Side-chain changes in a nanobody directed at a Bacillota acyltransferase

Target, an acyltransferase from Bacillota or one domain of it: MLYRNTGLYLDSNQAVIEIGDHTFLNRRSEILCKQNVRIGSHCAISWDVTITDTDYHELEGTETTSPVVIGDHVWIGCRATILKGVTIGPGAVVAAGAVVSKDVPARTLVAGVPAKPIRDNVIWSL

Starting nanobody: QVQLQESGGGLVQAGGSLRLSCAASGSLANAYRMGWYRQAPGKQREFVAISYGDGSMYAGSVKGRFTISRDNAKNTVYLQMNSLEPEDTAVYYCNVRINSDNYWGQGTQVTVSA

In silico complex, binder last:
């Protein structure tokens, strides 16, 4: 389900966005995709979230674009940012306002800028 | 000790098929995300296909032609490559990703002749 003013931006001819069953993106959240972004099933993507697989501009010594993989049953708090190349394991929780530049293990709560692990073995529900 | 063992590369004519295999062992067994990247001469290594959990992801250039599959009992990931084109010529690398760290196989050459 896509709520009001959500944006799915396919910024190349080969860009692919995939979203699993029973996942929602709340108001004003957006996916900026140049290569691949995949979100699993039963995810809660809160409002004003940004998910992007690209920096759009080259920084020497780094990949500019790298796929984003979000597993099943992931909760992304409002105003969080998910950056290029990140894999978020199933059942993970991204706290509100976090900037995720590194992978998040399964069932792990991350928070902050840059996001860091706070708790493991978390359980969340709608 | 070798933790990623690739096989299945070779020379094939356009329109043909190949199947690549990669067995993971040790600390790389049972990784959530395994997959394939490739590198053509003079180009950067590029994403081809990823298996994660019970899902898969494909680069747009190979979608519909390549199929990734995984045998968790054998800790092995496979890439079935159909309808091969000369542009698919590259060294194909097995990849395992754990906590933002990438682990790579030695690579296997795939050559597609016109």
């Amino acid at each position: 389900m896509l709520y009001r003013n959500t944006g799915l931006y396919l910024d190349s001819n080969q860009a692919v966005i995939e979203i699993g069953d029973h996942t929602f993106l709340n108001r004003r959240s957006e996916i900026l995709c140049k290569q691949n972004v995949r979100i699993g099933s039963h995810c809660a993507i809160s409002w004003d979230v940004t998910i992007t697989d690209t920096d759009y501009h080259e920084l020497e010594g780094t990949e500019t674009t790298s796929p984003v993989v979000i597993g099943d049953h992931v909760w992304i708090g409002c105003r969080a940012t998910i950056l290029k190349g990140v894999t978020i394991g199933p059942g993970a929780v991204v706290a509100a306002g976090a900037v995720v530049s590194k992978d998040v293990p399964a069932r792990t709560l991350v928070a902050g800028v840059p996001a860091k692990p706070i708790r493991d073995n978390v359980i969340w529900s709608l | 000790q070798v933790q990623l063992q690739e096989s299945g590369g070779g020379l094939v004519q356009a329109g043909g098929s190949l199947r690549l295999s990669c067995a993971a062992s040790g600390s790389l067994a049972n990784a959530y995300r395994m997959g394939w990247y490739r590198q053509a001469p003079g180009k950067q290594r590029e994403f081809v296909a990823i298996s994660y959990g019970d899902g898969s992801m494909y680069a747009g250039s190979v979608k519909g032609r390549f199929t990734i599959s995984r045998d968790n009992a054998k800790n092995t990931v496979y890439l079935q490559m159909n309808s091969l084109e000369p542009e698919d010529t590259a060294v194909y690398y097995c990849n395992v990703r754990i906590n933002s760290d990438n682990y790579w196989g030695q690579g296997t050459q795939v050559t597609v002749s016109a």

The site mixes strands and loops. Binder F47, I50, Y52 and M57 cover a patch around target N36, R38, P67 and V69, while binder Y32, R33, R97 and S100 meet loops carrying target G85, T87 and D103. All structures and binding changes here are computed, and none is confirmed by measurement. Numbering is sequential along each chain, not by an antibody scheme. Every change is made to the binder, and the parent is the best design so far.

Trial 1 makes S56T and S100R. Binder S56 grazes target E18 and R38, and S100 hydrogen bonds to target D103. The predicted result is essentially unaffected binding. The backbone of T56 bonds to target R38 and binder R33 gains hydrogen bonds, while R100 lets go of target D103, so gains and losses may cancel. The starting design remains the parent.

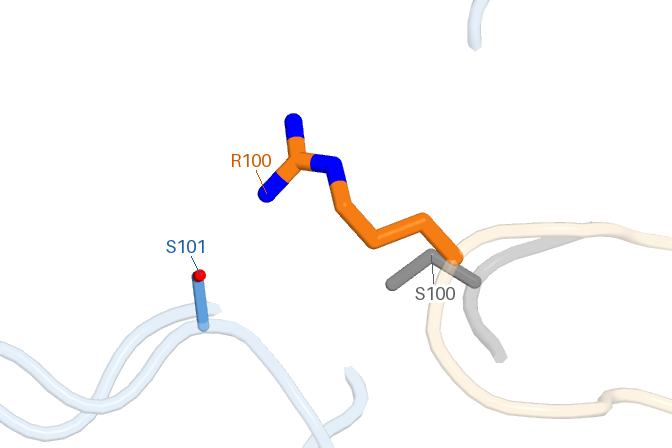
S100R near target S101, with the old binder laid onto the new pose, the old side chain gray, the new one orange and the target blue. Each close-up shows one of several predicted models, with close polar atoms joined by dashes; the description keeps to bonds found in a majority of the models.

Trial 2 combines R33K with S100K, replacing residues that hydrogen bond to target T87 and D103, respectively. With both introduced, the modelled complex is about as tight as before, and neither is kept. In a shifted pose, K33 bonds to target G85 and T87 and forms a salt bridge with target D103, perhaps offsetting the bonds lost with S100.

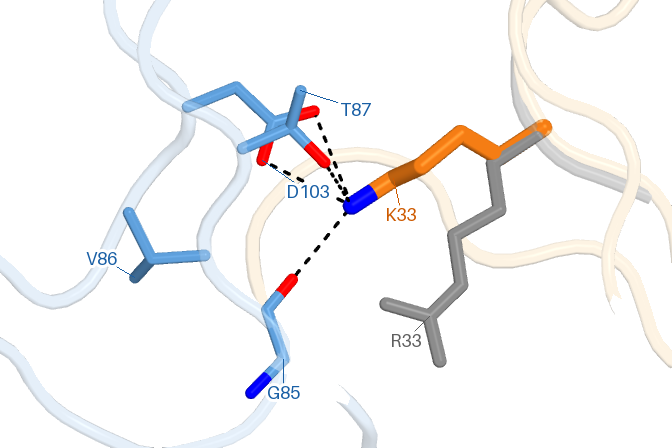
R33K with target G85, T87 and D103, the old binder laid onto the new pose.

Trial 3 introduces D54E, S56T, M57S and N99D. Binder M57 lies against target N36, R38, P67 and V69, D54 sits near the like-charged target D72, and the others make marginal contact. The set is expected to leave binding much as it is, and is dropped. S57 hydrogen bonds to target E18 and N36, and the close pairing of acids disappears, which may compensate for the lost methionine packing.

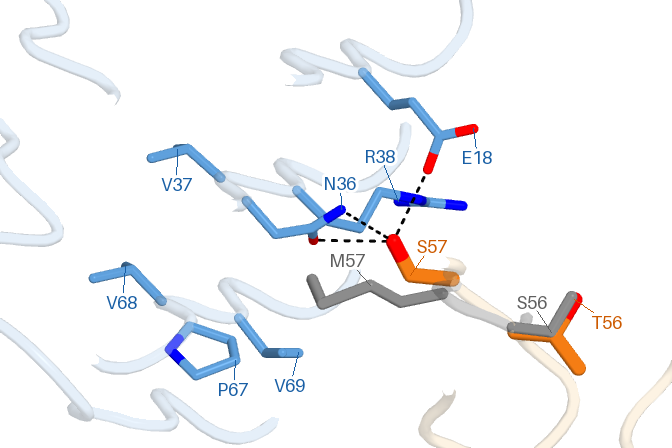
M57S and S56T with target E18, N36, R38, P67 and V69.

Trial 4 makes R33D alone, replacing the CDR1 arginine bonded to target T87. Predicted affinity weakens greatly, and the parent stands. No reliable binding arrangement emerges. A short, acidic side chain probably cannot supply the arginine's hydrogen bonding and may be repelled by target D103.

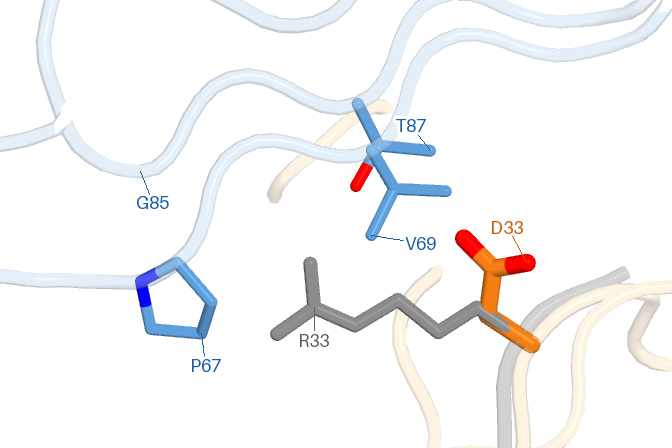
R33D laid onto the earlier pose, with target P67, V69, G85 and T87.

Trial 5 pairs Y32L with A59H. In CDR1, Y32 rests on target T87 and P90; in CDR2, A59 only brushes target N36. The pair boosts predicted binding substantially and becomes the parent. L32 contacts target T87 and D103, while H59 skims target Q14 and Q35. Binder R33 gains bonds to the backbone of target P67 and G85, and framework Y37 bonds to target S66. The smaller leucine may let CDR1 settle closer, but neither change is tested alone.

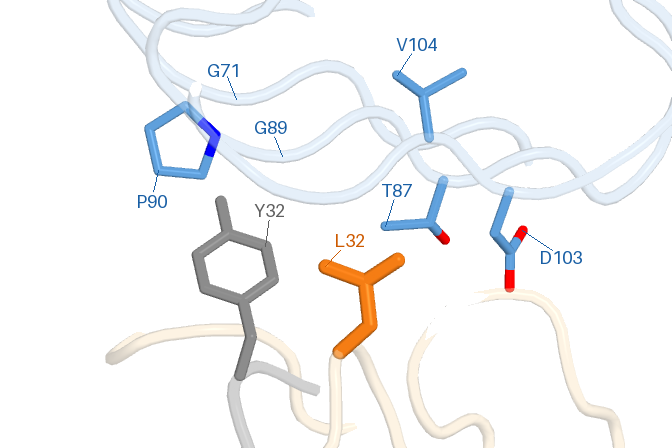
Y32L with target T87, P90 and D103.

Trial 6 makes S100N in CDR3, where serine bonds to the backbone of target D103. For computed binding, the change is roughly neutral, and it is not retained. Asparagine preserves that bond and leans on target K102 and D103, apparently doing much the same job.

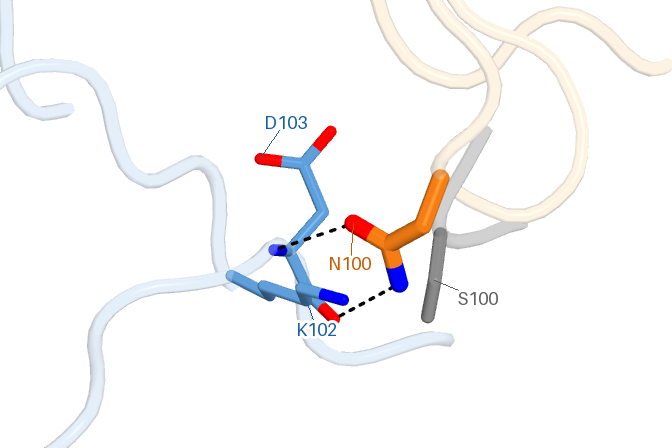
S100N with target K102 and D103.

Trial 7 combines L32T, M57T, R97Y and S100H. Binder L32 touches target T87 and D103, M57 touches target N36 and P67, and S100 bonds to target D103. Binder R97 forms a salt bridge with that aspartate and bonds to the backbone of target G85. The predicted result is far poorer binding, so the parent stays. The variant cannot be placed with confidence; losing the salt bridge is one plausible cause.

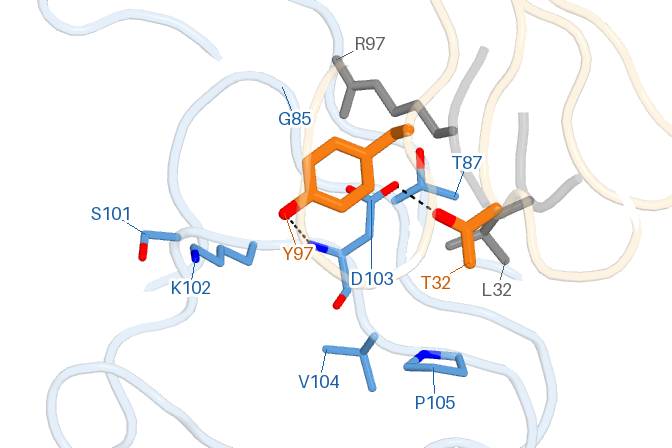
L32T and R97Y with target G85, T87 and D103.

Trial 8 makes R33L and Y58Q. Binder R33 now bonds to target P67, G85 and T87, whereas Y58 grazes target N36. With these changes the modelled complex is much weaker, and they are discarded. L33 merely rests against target T87, and Q58 adds a backbone bond to target N36. The likely cost is that a leucine side chain cannot donate hydrogen bonds.

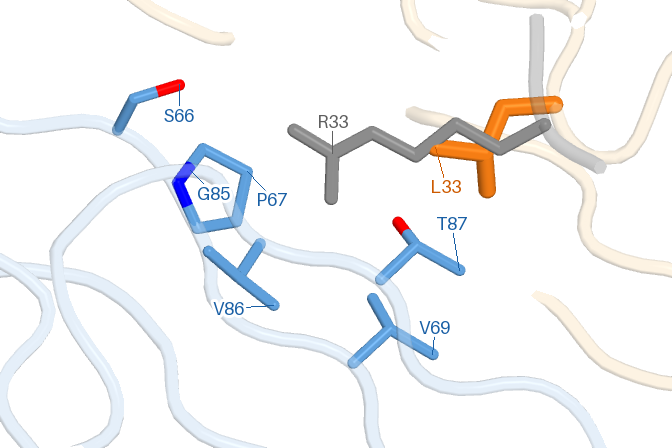
R33L with target P67, G85 and T87.

Trial 9 introduces R33I, I50D, Y58Q and H59N. Besides the same arginine, it replaces I50, which sits on target P67, and residues lightly touching target Q14, Q35 and N36. The set is expected to weaken binding sharply and is not kept. No dependable complex is found. Lost arginine bonds and a charge beside the nonpolar proline could both contribute.

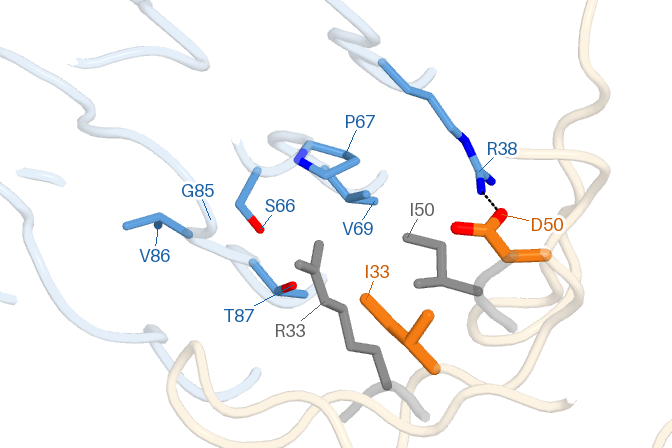
R33I and I50D with target R38, P67, G85 and T87.

Trial 10 makes Y52G, removing a CDR2 ring that lies on target R38 and V69. Predicted affinity falls, and tyrosine stays. Glycine scarcely reaches the target, binder D54 approaches the like-charged target D72, and framework Y37 and Q44 lose hydrogen bonds. The ring may therefore both cover the patch and help orient the nanobody.

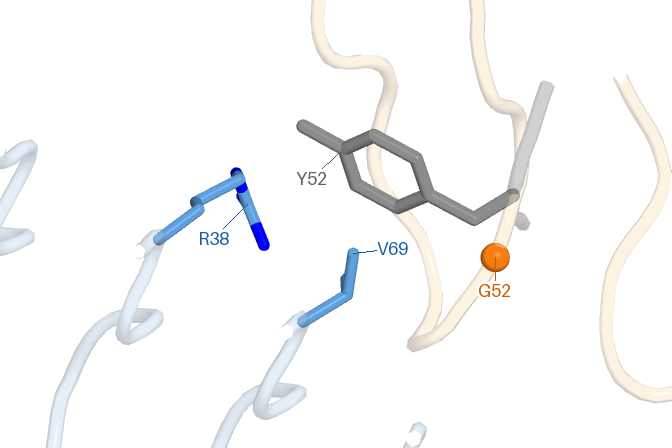
Y52G with target R38 and V69.

Trial 11 makes R33K alone, at the arginine bonded to target P67, G85 and T87. It reduces predicted binding severely and is rejected. Lysine retains the bonds to target G85 and T87 but misses target P67, suggesting that arginine's branched tip spans acceptors that one amino group cannot. The parent in trial 2 lacked that backbone bond, which may explain why lysine was tolerated there.

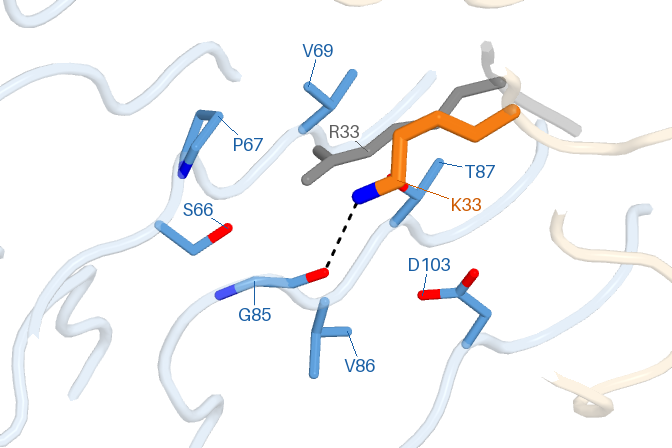
R33K with target P67, G85, T87 and D103.

Trial 12 makes S100W, replacing the serine bonded to the backbone of target D103. For modelled binding the change is beneficial, and it joins the parent. Tryptophan gives up the bond and lies across target P105, T108 and P117. Its broad ring probably buries a largely nonpolar patch that serine and asparagine leave open.

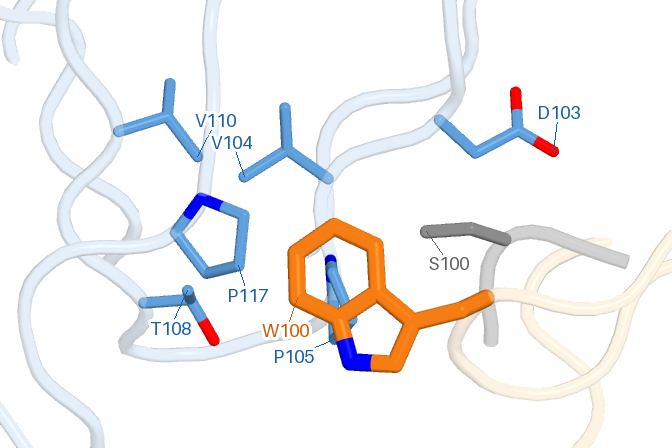
S100W with target D103, P105, T108 and P117.

Trial 13 combines I50A, S56T, Y58F and N99G. Binder I50 contacts target P67, S56 has no consistent partner, Y58 brushes target N36, and N99 brushes target D103 and P105. The predicted result is improved binding, and all four carry forward. The new residues make little or no contact, although binder M57 regains target V69 and H59 settles against target Q35. The contacts do not reveal which change is responsible.

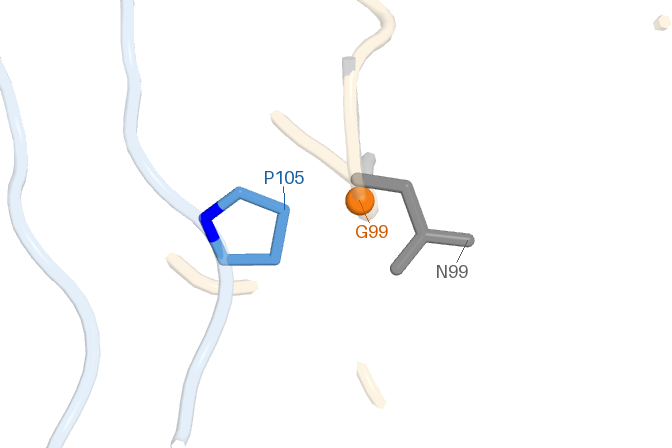
N99G with target P105.

Trial 14 introduces Y52E, M57S, F58G and W100Q. Binder Y52 and M57 cover target N36, R38, P67 and V69, F58 grazes target N36, and W100 occupies the patch around target P105. With these in place the computed complex is far weaker, and the parent is unchanged. No credible placement remains, plausibly because so much nonpolar surface goes at once.

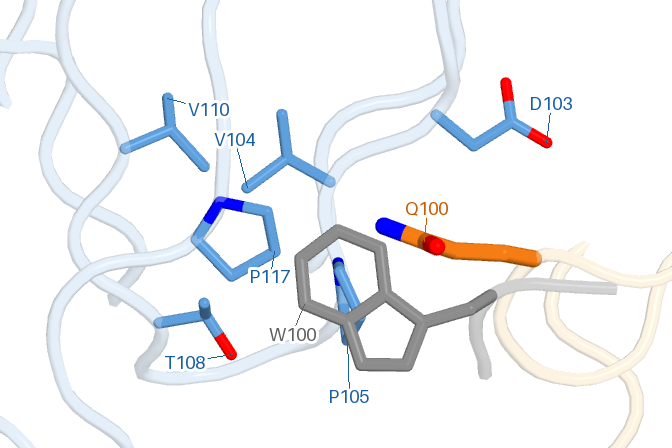
W100Q with target P105, T108 and P117.

Trial 15 makes R33P, D54N, F58K and G99F. Binder R33 bonds to target P67 and T87, while the others touch the target faintly or not at all. The set is expected to weaken binding greatly and is dropped. The bound geometry is uncertain, but proline removes the arginine's hydrogen bond donors and may distort CDR1.

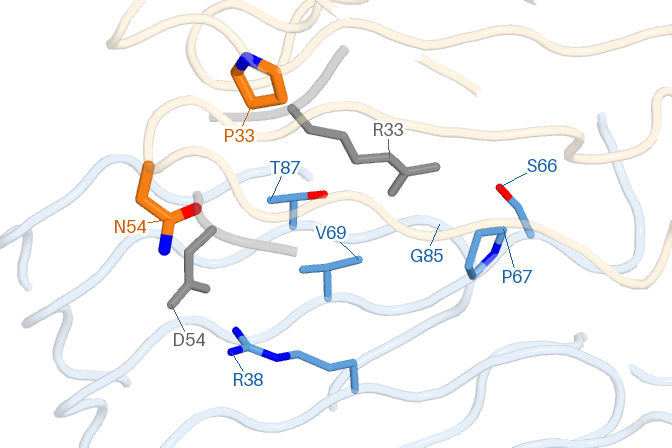
R33P and D54N laid onto the earlier pose, with target R38, P67, G85 and T87.

Trial 16 combines Y52D, D54W, F58D and G99D. Binder Y52 rests on target R38 and V69, D54 has no lasting contact, and F58 and G99 skim target N36 and P105. Predicted affinity drops steeply, and the parent stands. This is despite a salt bridge from D52 to target R38 and contacts from W54 to target V69, G71, D72 and P90. These gains do not explain the result; the lost tyrosine or the cost of drawing added acids out of water might.

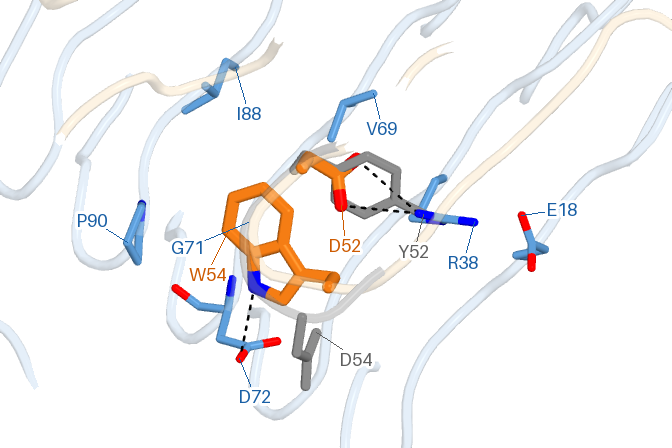
D54W and Y52D with target R38, V69, D72 and P90.

Trial 17 pairs L32F with M57A. Binder L32 now touches target P105, and M57 spans target N36, P67 and V69. The pair reduces predicted binding markedly and is not kept. No trustworthy pose results. Phenylalanine may crowd CDR1, or alanine may leave a gap in CDR2.

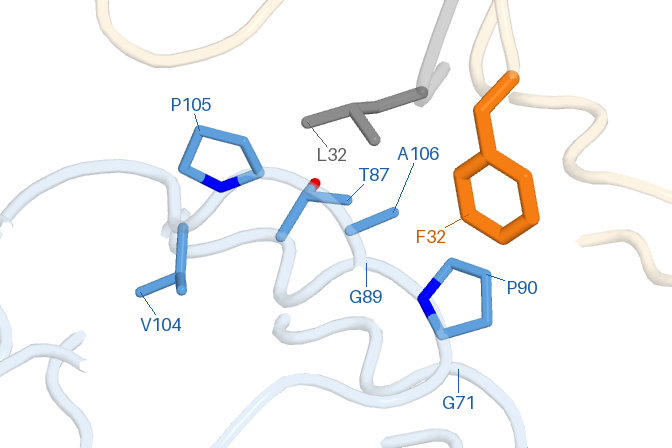
L32F with target T87, P90 and P105.

Trial 18 introduces F58Y, H59A, R97W and W100S. Binder F58 and H59 lie by target N36 and Q35, R97 engages target G85 and D103, and W100 covers target P105, T108 and P117. For computed binding the set is strongly detrimental, and it is rejected. The binder finds no convincing position, probably reflecting the loss of both the CDR3 salt bridge and the tryptophan packing at 100.

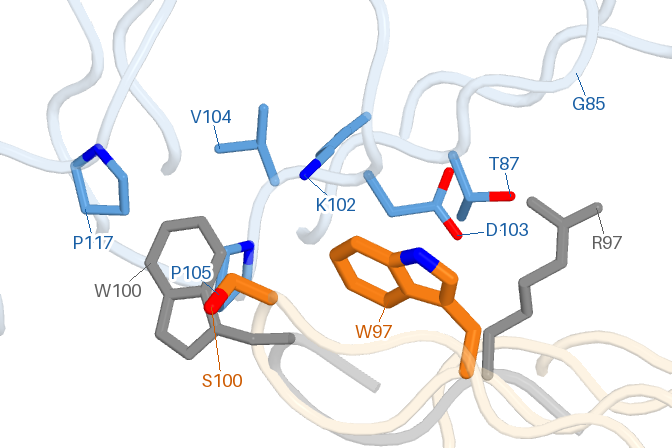
R97W and W100S with target G85, D103, P105 and P117.

The best design comes from trial 13 and carries Y32L, I50A, S56T, Y58F, A59H, N99G and S100W. It is predicted to bind far better than the start, with a confidently modelled interface.

Its sequence: QVQLQESGGGLVQAGGSLRLSCAASGSLANALRMGWYRQAPGKQREFVAASYGDGTMFHGSVKGRFTISRDNAKNTVYLQMNSLEPEDTAVYYCNVRIGWDNYWGQGTQVTVSA

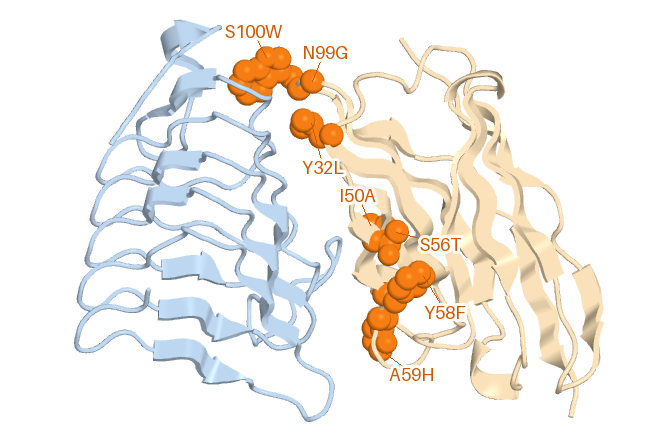
The whole final complex, with the target pale blue, the binder pale orange and side chains that differ from the start as orange spheres.

The predictions favor arginine at binder position 33, bonded to target T87 and the backbone of target P67, and tryptophan at 100, over target P105, T108 and P117. They also favor tyrosine at 52, against target R38 and V69. Support for arginine at 97 opposite target D103, leucine at 32 and histidine at 59 comes only from combined changes. Methionine at 57 fits over target N36, P67 and V69, although serine is tolerated in one combination. Framework Y37, Q44, R45 and F47 meet the target loop from E58 to P67 but are never varied. The predictions argue against replacing binder R33, even with lysine once its bond to target P67 has formed, against stripping the rings from 52 and 100, and, less certainly, against adding acids at 50, 52 and 58.